Biochemist: The target is glycine cleavage system protein H from Bombilactobacillus: MADKTEEQYFWQEKLDNQHIRLGLNSAGQDEVGEVSFVDFPDDLKEVQAGDPIVSVEGAKSVTELESPIAGHVAKVNVDLLDHPEKINNDNHNDNWVIELY

The starting binder is a nanobody, numbered sequentially along its chain: QVQLVESGGGLVQPGGSLRLSCAASGFTFSDYIMNWYRQVPGQGLEWVTSIYPDGITQYADSVKGRFTVSRDNPKSTVSLQMNSLKPEDTGVYYCMAEKLYIPGDDHWGQGTQVTVSS

Predicted starting complex, target first:
Amino acid sequence: MADKTEEQYFWQEKLDNQHIRLGLNSAGQDEVGEVSFVDFPDDLKEVQAGDPIVSVEGAKSVTELESPIAGHVAKVNVDLLDHPEKINNDNHNDNWVIELY
Amino acid sequence: QVQLVESGGGLVQPGGSLRLSCAASGFTFSDYIMNWYRQVPGQGLEWVTSIYPDGITQYADSVKGRFTVSRDNPKSTVSLQMNSLKPEDTGVYYCMAEKLYIPGDDHWGQGTQVTVSS
Repeated sequence: MADKTEEQYFWQEKLDNQHIRLGLNSAGQDEVGEVSFVDFPDDLKEVQAGDPIVSVEGAKSVTELESPIAGHVAKVNVDLLDHPEKINNDNHNDNWVIELY
Repeated sequence: QVQLVESGGGLVQPGGSLRLSCAASGFTFSDYIMNWYRQVPGQGLEWVTSIYPDGITQYADSVKGRFTVSRDNPKSTVSLQMNSLKPEDTGVYYCMAEKLYIPGDDHWGQGTQVTVSS
């Protein structure tokens, strides 16, 4: 993980209930490539900027992505555990990884 | 069987107060974010406030300082104290339970009417 890659690789969206939703933008998707496996850290409840929030596995490498911001974890996109390919699509309702509050 | 039952709505004059209550059953209450939403006449649902299992609260700007949300995990209840009520607070108030960490398990109450009028 290179410095500043967290902010460079994530879109952020503030939801009506003030949750901040994070997902990979096109630059982040290009960095990780075609994803075949997604995992989340155990006990993911509160994060600081730079804390790992998701691990993705491509063809020959595993990339650990780090949060661009601090927050309490409201939701994790557990659908990616069974459907990791969704992290590579363009729909923010599919490719998001975490919601913070 | 999941159930959320709101109570405490009514007619009140501007500047008055009401306390809403929501009784929950059929799920592990302490695993859920408890929310209040309201449906204002002629508009869609508006998020009002959330209270998390750890006690953190968030409020919409329109109610901040006037409304206070609280929860009693042993009794599986959430309450909304509404002070300094205004006509624009009129609406149907819904209790909504949202499971922490896992999307898709939202539960809604039937709503309670709050009317703020002279």

Structural biologist: All structures and binding changes here are computed predictions, not measurements.

Biochemist: Assess whether glycine in place of Asp31, in the binder's CDR1, damages binding.

Structural biologist: It doesn't; predicted binding is stable. Neither aspartate nor glycine makes a lasting contact with the target, so the lost side chain apparently contributes little. The starting design remains our reference, the best design so far.

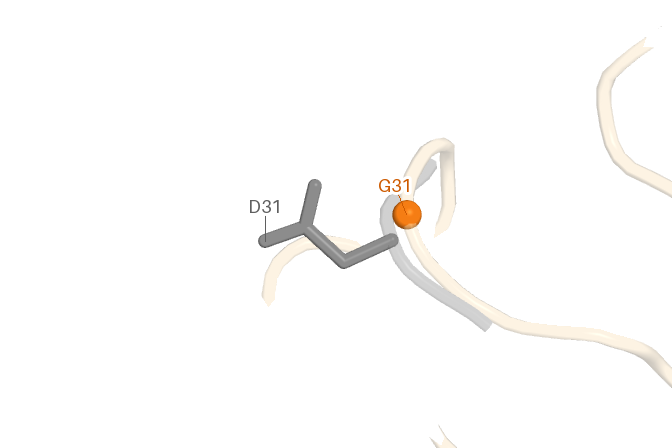
Glycine in place of Asp31, with the old side chain gray, the new one orange, and no target residue (otherwise blue) near enough to draw. Dashes in these pictures mark polar contacts in a single prediction; only those that persist from model to model count as bonds in the text.

Biochemist: Is a variant with phenylalanine in place of both Tyr52 and Gln58, in CDR2, an upgrade or a downgrade?

Structural biologist: A large predicted downgrade, with no reliable binding arrangement. In the reference, Tyr52 hydrogen-bonds to the target's His19 and rests against its Tyr101, while Gln58 only grazes that area. Phenylalanine lacks tyrosine's hydroxyl and is bulkier than glutamine, so either mutation could be responsible.

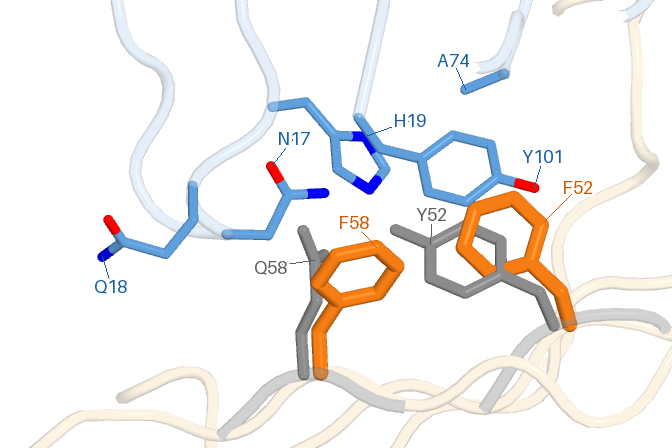
Phenylalanine in place of Tyr52 and Gln58, near target Asn17, Gln18, His19, Ala74 and Tyr101.

Biochemist: Does tyrosine in place of Glu98, in CDR3, weaken or strengthen binding?

Structural biologist: It weakens predicted binding severely. Glu98 lies against the target's Lys75 and forms a salt bridge with it. The variant cannot be placed on the target with confidence, plausibly because a large neutral ring cannot balance the lysine's positive charge.

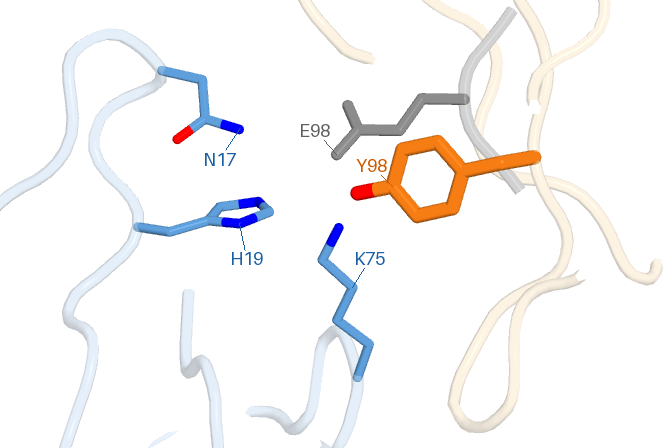
Tyrosine in place of Glu98, near target Asn17, His19 and Lys75.

Biochemist: Tell me whether glycine in place of Tyr52, together with threonine in place of CDR3's Pro103, gains or loses affinity.

Structural biologist: It loses predicted affinity. Glycine gives up the hydrogen bond to the target's His19 and hardly reaches its Tyr101. Proline sits against target Lys75 and Trp96, whereas threonine only brushes them and Val78. The binder also shifts on the target. Both sites loosen, so the loss can't be assigned to just one.

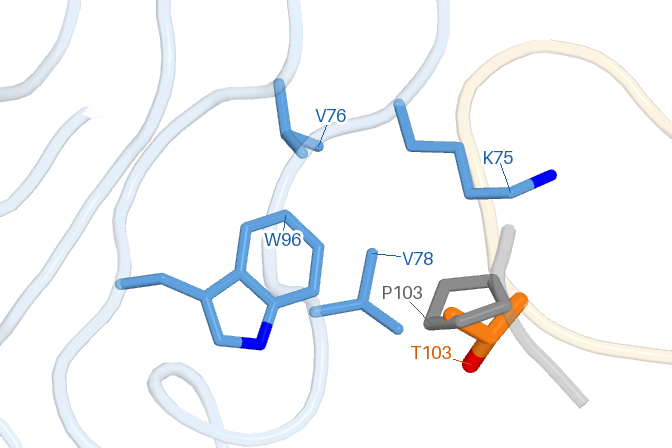
Threonine in place of Pro103, near target Lys75, Val76, Val78 and Trp96.

Biochemist: Does leucine in place of Gln58 improve binding, or is it a liability?

Structural biologist: It improves predicted binding, and this variant becomes the reference. Glutamine lightly touches the target's Asn17, Gln18, His19 and Tyr101; leucine does much the same, minus His19. A nonpolar side chain may be easier to shield from water at this edge, but the contacts don't explain the gain.

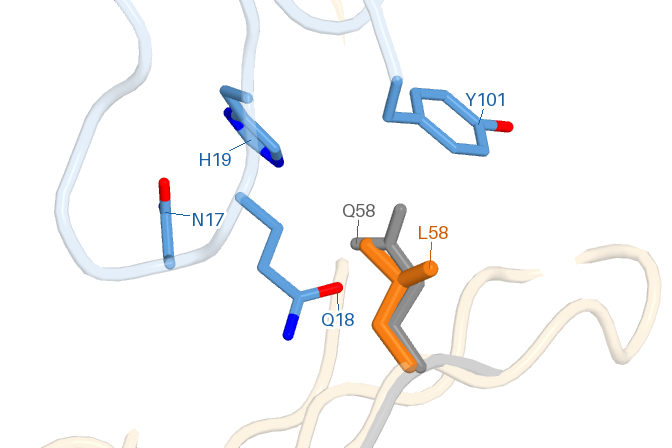
Leucine in place of Gln58, near target Asn17, Gln18, His19 and Tyr101.

Biochemist: If the reference acquires leucine in place of Tyr52, which way does binding move?

Structural biologist: Downward, the prediction says. Leucine still leans on the target's Tyr101 but cannot hydrogen-bond to His19. Farther off, the backbone hydrogen bond between binder Lys99 and target Lys75 also disappears. I infer that hydrophobic contact alone isn't enough at position 52.

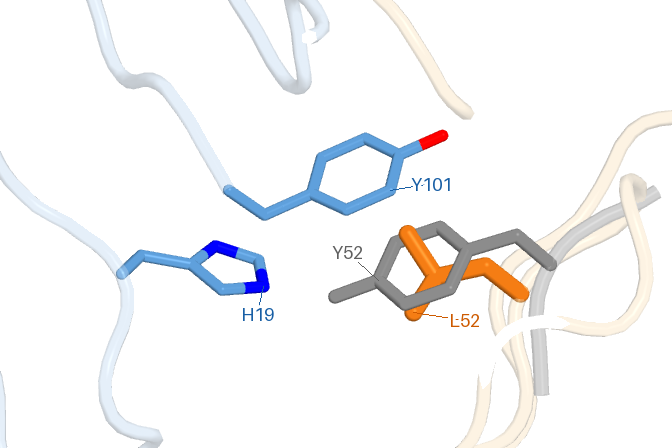
Leucine in place of Tyr52, near target His19 and Tyr101.

Biochemist: Assess whether glutamine in place of Tyr52, with alanine in place of the binder's own Tyr101 in CDR3, damages binding.

Structural biologist: It does; predicted binding suffers badly, and no credible complex emerges. Binder Tyr101 normally nestles against target Lys45 and Val73 while its backbone hydrogen-bonds to those of Ala74 and Val76. Alanine removes that ring, and glutamine removes the one that meets target His19 and Tyr101. Their separate costs are unknown.

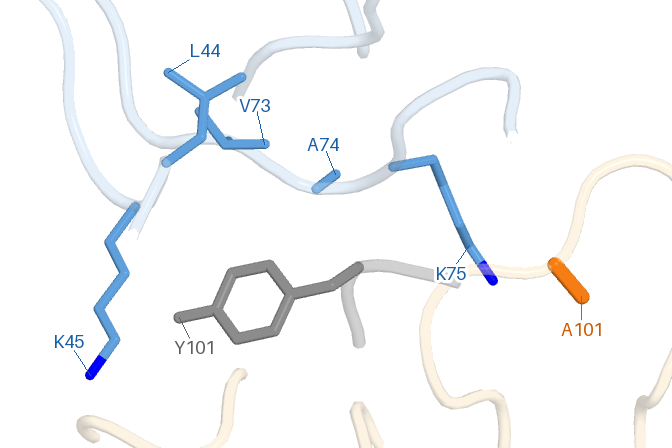
Alanine in place of binder Tyr101, laid onto the earlier design's pose, near target Leu44, Lys45, Val73, Ala74 and Lys75.

Biochemist: Is phenylalanine in place of binder Tyr101 an upgrade or a downgrade?

Structural biologist: Neither; a predicted sideways move. Phenylalanine keeps the packing against target Lys45 and Val73 and the backbone pairing with Ala74 and Val76. The hydroxyl therefore looks dispensable. With no gain, the reference keeps tyrosine.

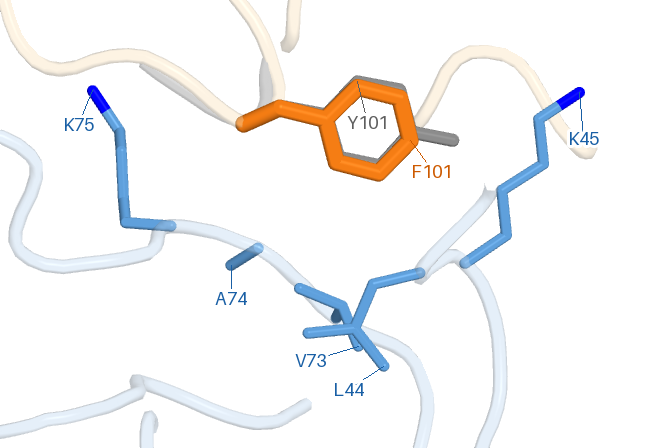
Phenylalanine in place of binder Tyr101, near target Leu44, Lys45, Val73, Ala74 and Lys75.

Biochemist: Does valine in place of Glu98 weaken or strengthen binding?

Structural biologist: It greatly weakens computed binding. The salt bridge to target Lys75 goes, and valine finds no stable partner. Binder Lys99 also loses its backbone hydrogen bond to Lys75, and binder Pro103 comes away from target Trp96. Since small and large neutral residues both fare poorly, the charge seems to help hold CDR3 in position.

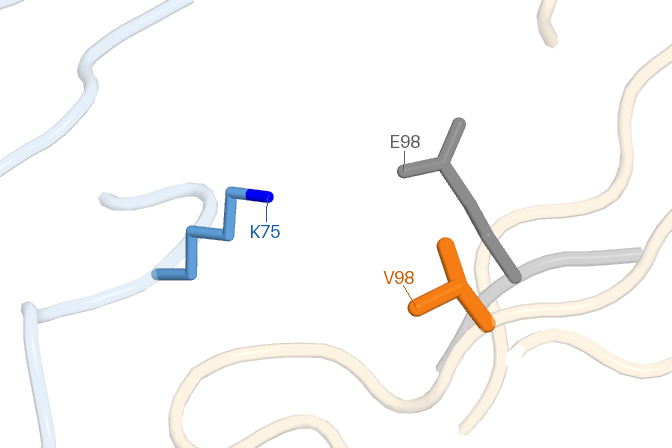
Valine in place of Glu98, near target Lys75.

Biochemist: Tell me whether valine in place of Ile102, also in CDR3, gains or loses affinity.

Structural biologist: Neither; predicted affinity is about the same. In this reference, isoleucine only skims the target's Lys75 and Val78, and so does valine. The extra carbon appears to matter little, and Ile102 stays.

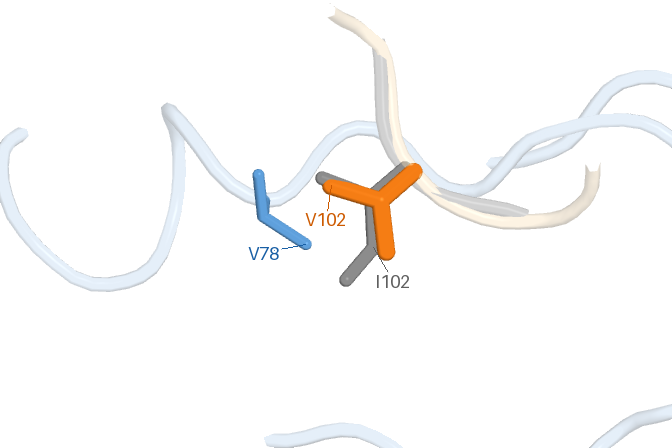
Valine in place of Ile102, near target Val78.

Biochemist: Does aspartate in place of Glu98 improve binding, or is it a liability?

Structural biologist: It improves modelled binding, giving us a new reference with Leu58 and Asp98. Both acids form the salt bridge to target Lys75, so the contacts alone don't account for the difference. Aspartate is shorter and less flexible, and may give up less freedom when it pairs with the lysine.

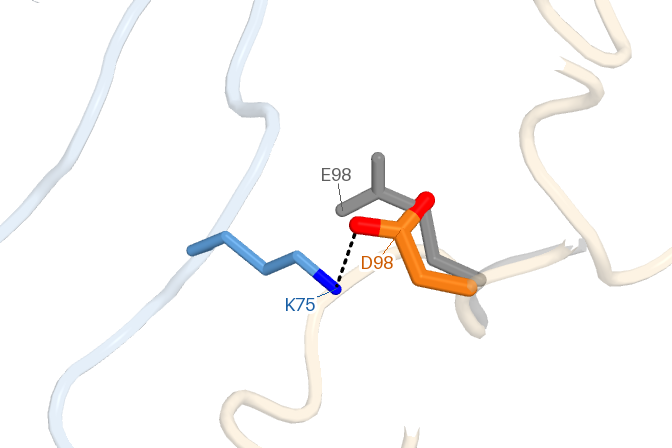
Aspartate in place of Glu98, near target Lys75.

Biochemist: Suppose the reference acquires serine in place of Leu100, in CDR3. Where does binding go?

Structural biologist: Sharply downward, in the prediction. Leucine covers the target's Ala74, which the small, polar serine scarcely meets. Binder Tyr101 picks up a hydrogen bond to the backbone of target Pro41 and packing against Val76, while binder Ile102 loses a backbone hydrogen bond to Lys75. The new contacts evidently don't compensate, suggesting that leucine's bulk helps seat the loop.

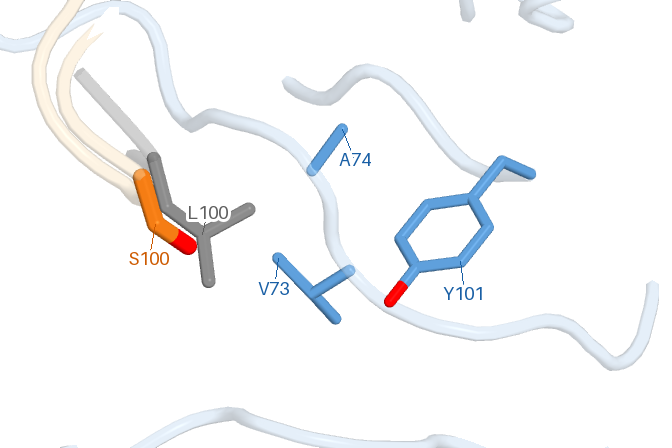
Serine in place of Leu100, near target Val73, Ala74 and Tyr101.

Biochemist: Assess whether threonine in place of Asp98, plus leucine in place of Pro103, damages binding.

Structural biologist: It does; expected binding falls steeply, and the binder's placement becomes uncertain. Threonine cannot make aspartate's salt bridge to target Lys75, and leucine replaces the rigid proline that rests on target Trp96. The result fits the other neutral residues at 98, but it doesn't tell us what leucine would do alone.

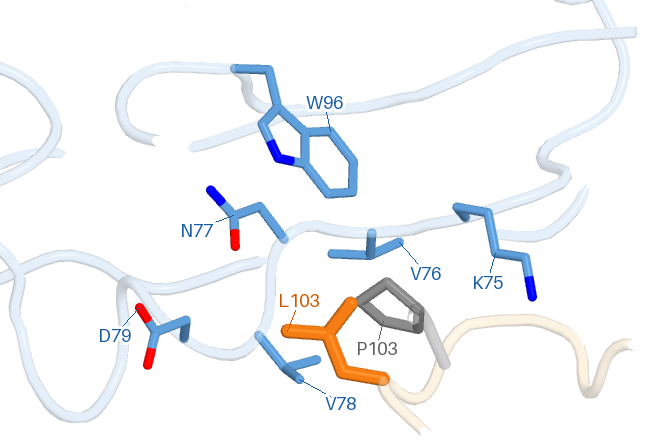
Leucine in place of Pro103, laid onto the earlier design's pose, near target Lys75, Val76, Val78 and Trp96.

Biochemist: With Asp98 now present, is phenylalanine in place of binder Tyr101 an upgrade or a downgrade?

Structural biologist: Neither; predicted binding again holds level. The ring still lies against target Lys45 and Val73, and the backbone still pairs with Ala74 and Val76. This reinforces the inference that the hydroxyl adds little. The reference is unchanged.

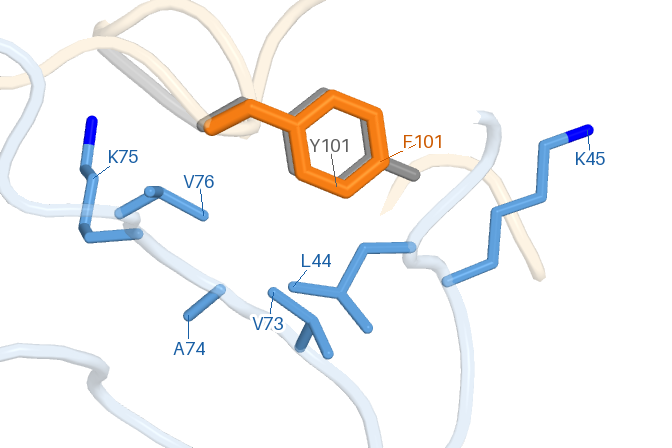
Phenylalanine in place of binder Tyr101, near target Leu44, Lys45, Val73, Ala74, Lys75 and Val76.

Biochemist: Does valine in place of Leu100 weaken or strengthen binding?

Structural biologist: It weakens predicted binding, though less than serine does. Leucine's close fit against target Ala74 gives way to glancing contact with Val73, Ala74 and Lys75. Valine is hydrophobic but shorter, so this position seems to need reach as well as nonpolar character.

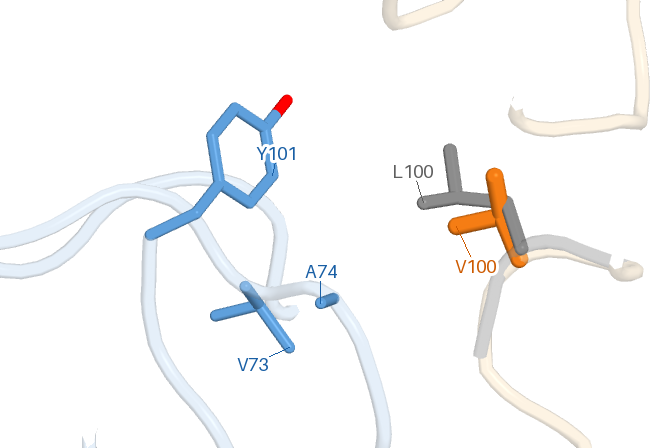
Valine in place of Leu100, near target Val73, Ala74 and Tyr101.

Biochemist: Tell me whether histidine in place of Tyr52, with glutamate in place of CDR3's Asp106, gains or loses affinity.

Structural biologist: It gains predicted affinity and becomes the reference. Like tyrosine, histidine hydrogen-bonds to the target's His19 and packs against its Tyr101, as suits a flat ring carrying polar atoms. Neither acid at 106 keeps any contact with the target. The contacts don't reveal the source of the gain, and neither mutation appears alone, so I can't credit either one.

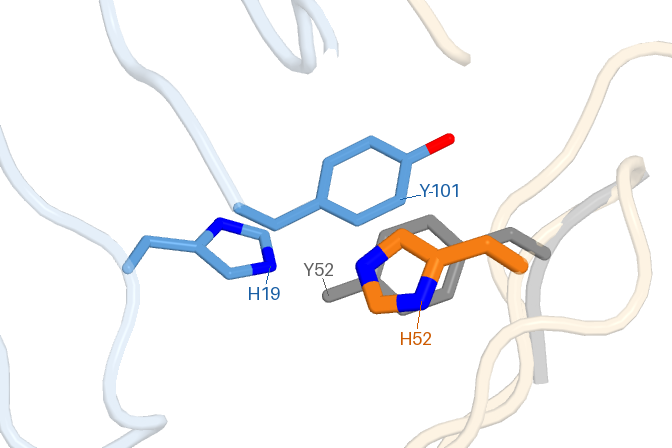
Histidine in place of Tyr52, near target His19 and Tyr101.

Biochemist: Which design is the best overall?

Structural biologist: That last variant, carrying His52, Leu58, Asp98 and Glu106. It is predicted to bind far better than the starting design, with a confidently modelled interface. Its sequence is: QVQLVESGGGLVQPGGSLRLSCAASGFTFSDYIMNWYRQVPGQGLEWVTSIHPDGITLYADSVKGRFTVSRDNPKSTVSLQMNSLKPEDTGVYYCMADKLYIPGDEHWGQGTQVTVSS

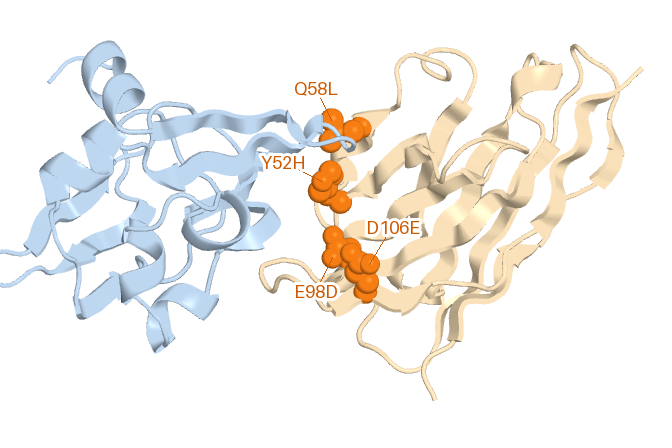
The whole final complex, with the target pale blue, the binder pale orange and the side chains that differ from the start as orange spheres.

Biochemist: What does this target want from a binder?

Structural biologist: The predictions favor a CDR3 lying along the target from Val73 to Val76, held by backbone hydrogen bonds from binder residues 99, 101 and 102. Binder position 98 calls for an acid facing target Lys75, preferably aspartate. Position 100 favors leucine's hydrophobic reach over target Ala74. At 101, either tyrosine or phenylalanine serves against target Lys45 and Val73, and 102 tolerates isoleucine or valine. Pro103, on target Trp96, seems worth keeping, although it is only ever replaced alongside another mutation.

In CDR2, the predictions favor a ring at 52, histidine or tyrosine, that can hydrogen-bond to target His19 while packing on target Tyr101, and they prefer leucine to glutamine at 58. Binder Asp54 and Ile56 also engage target Tyr101, and Trp47 and Tyr59 meet target Gln18, but no variant tests them. The changes to avoid, on these predictions, are a neutral residue at 98, a shorter or polar one at 100, and any at 52 that gives up the hydrogen bond to the target's His19.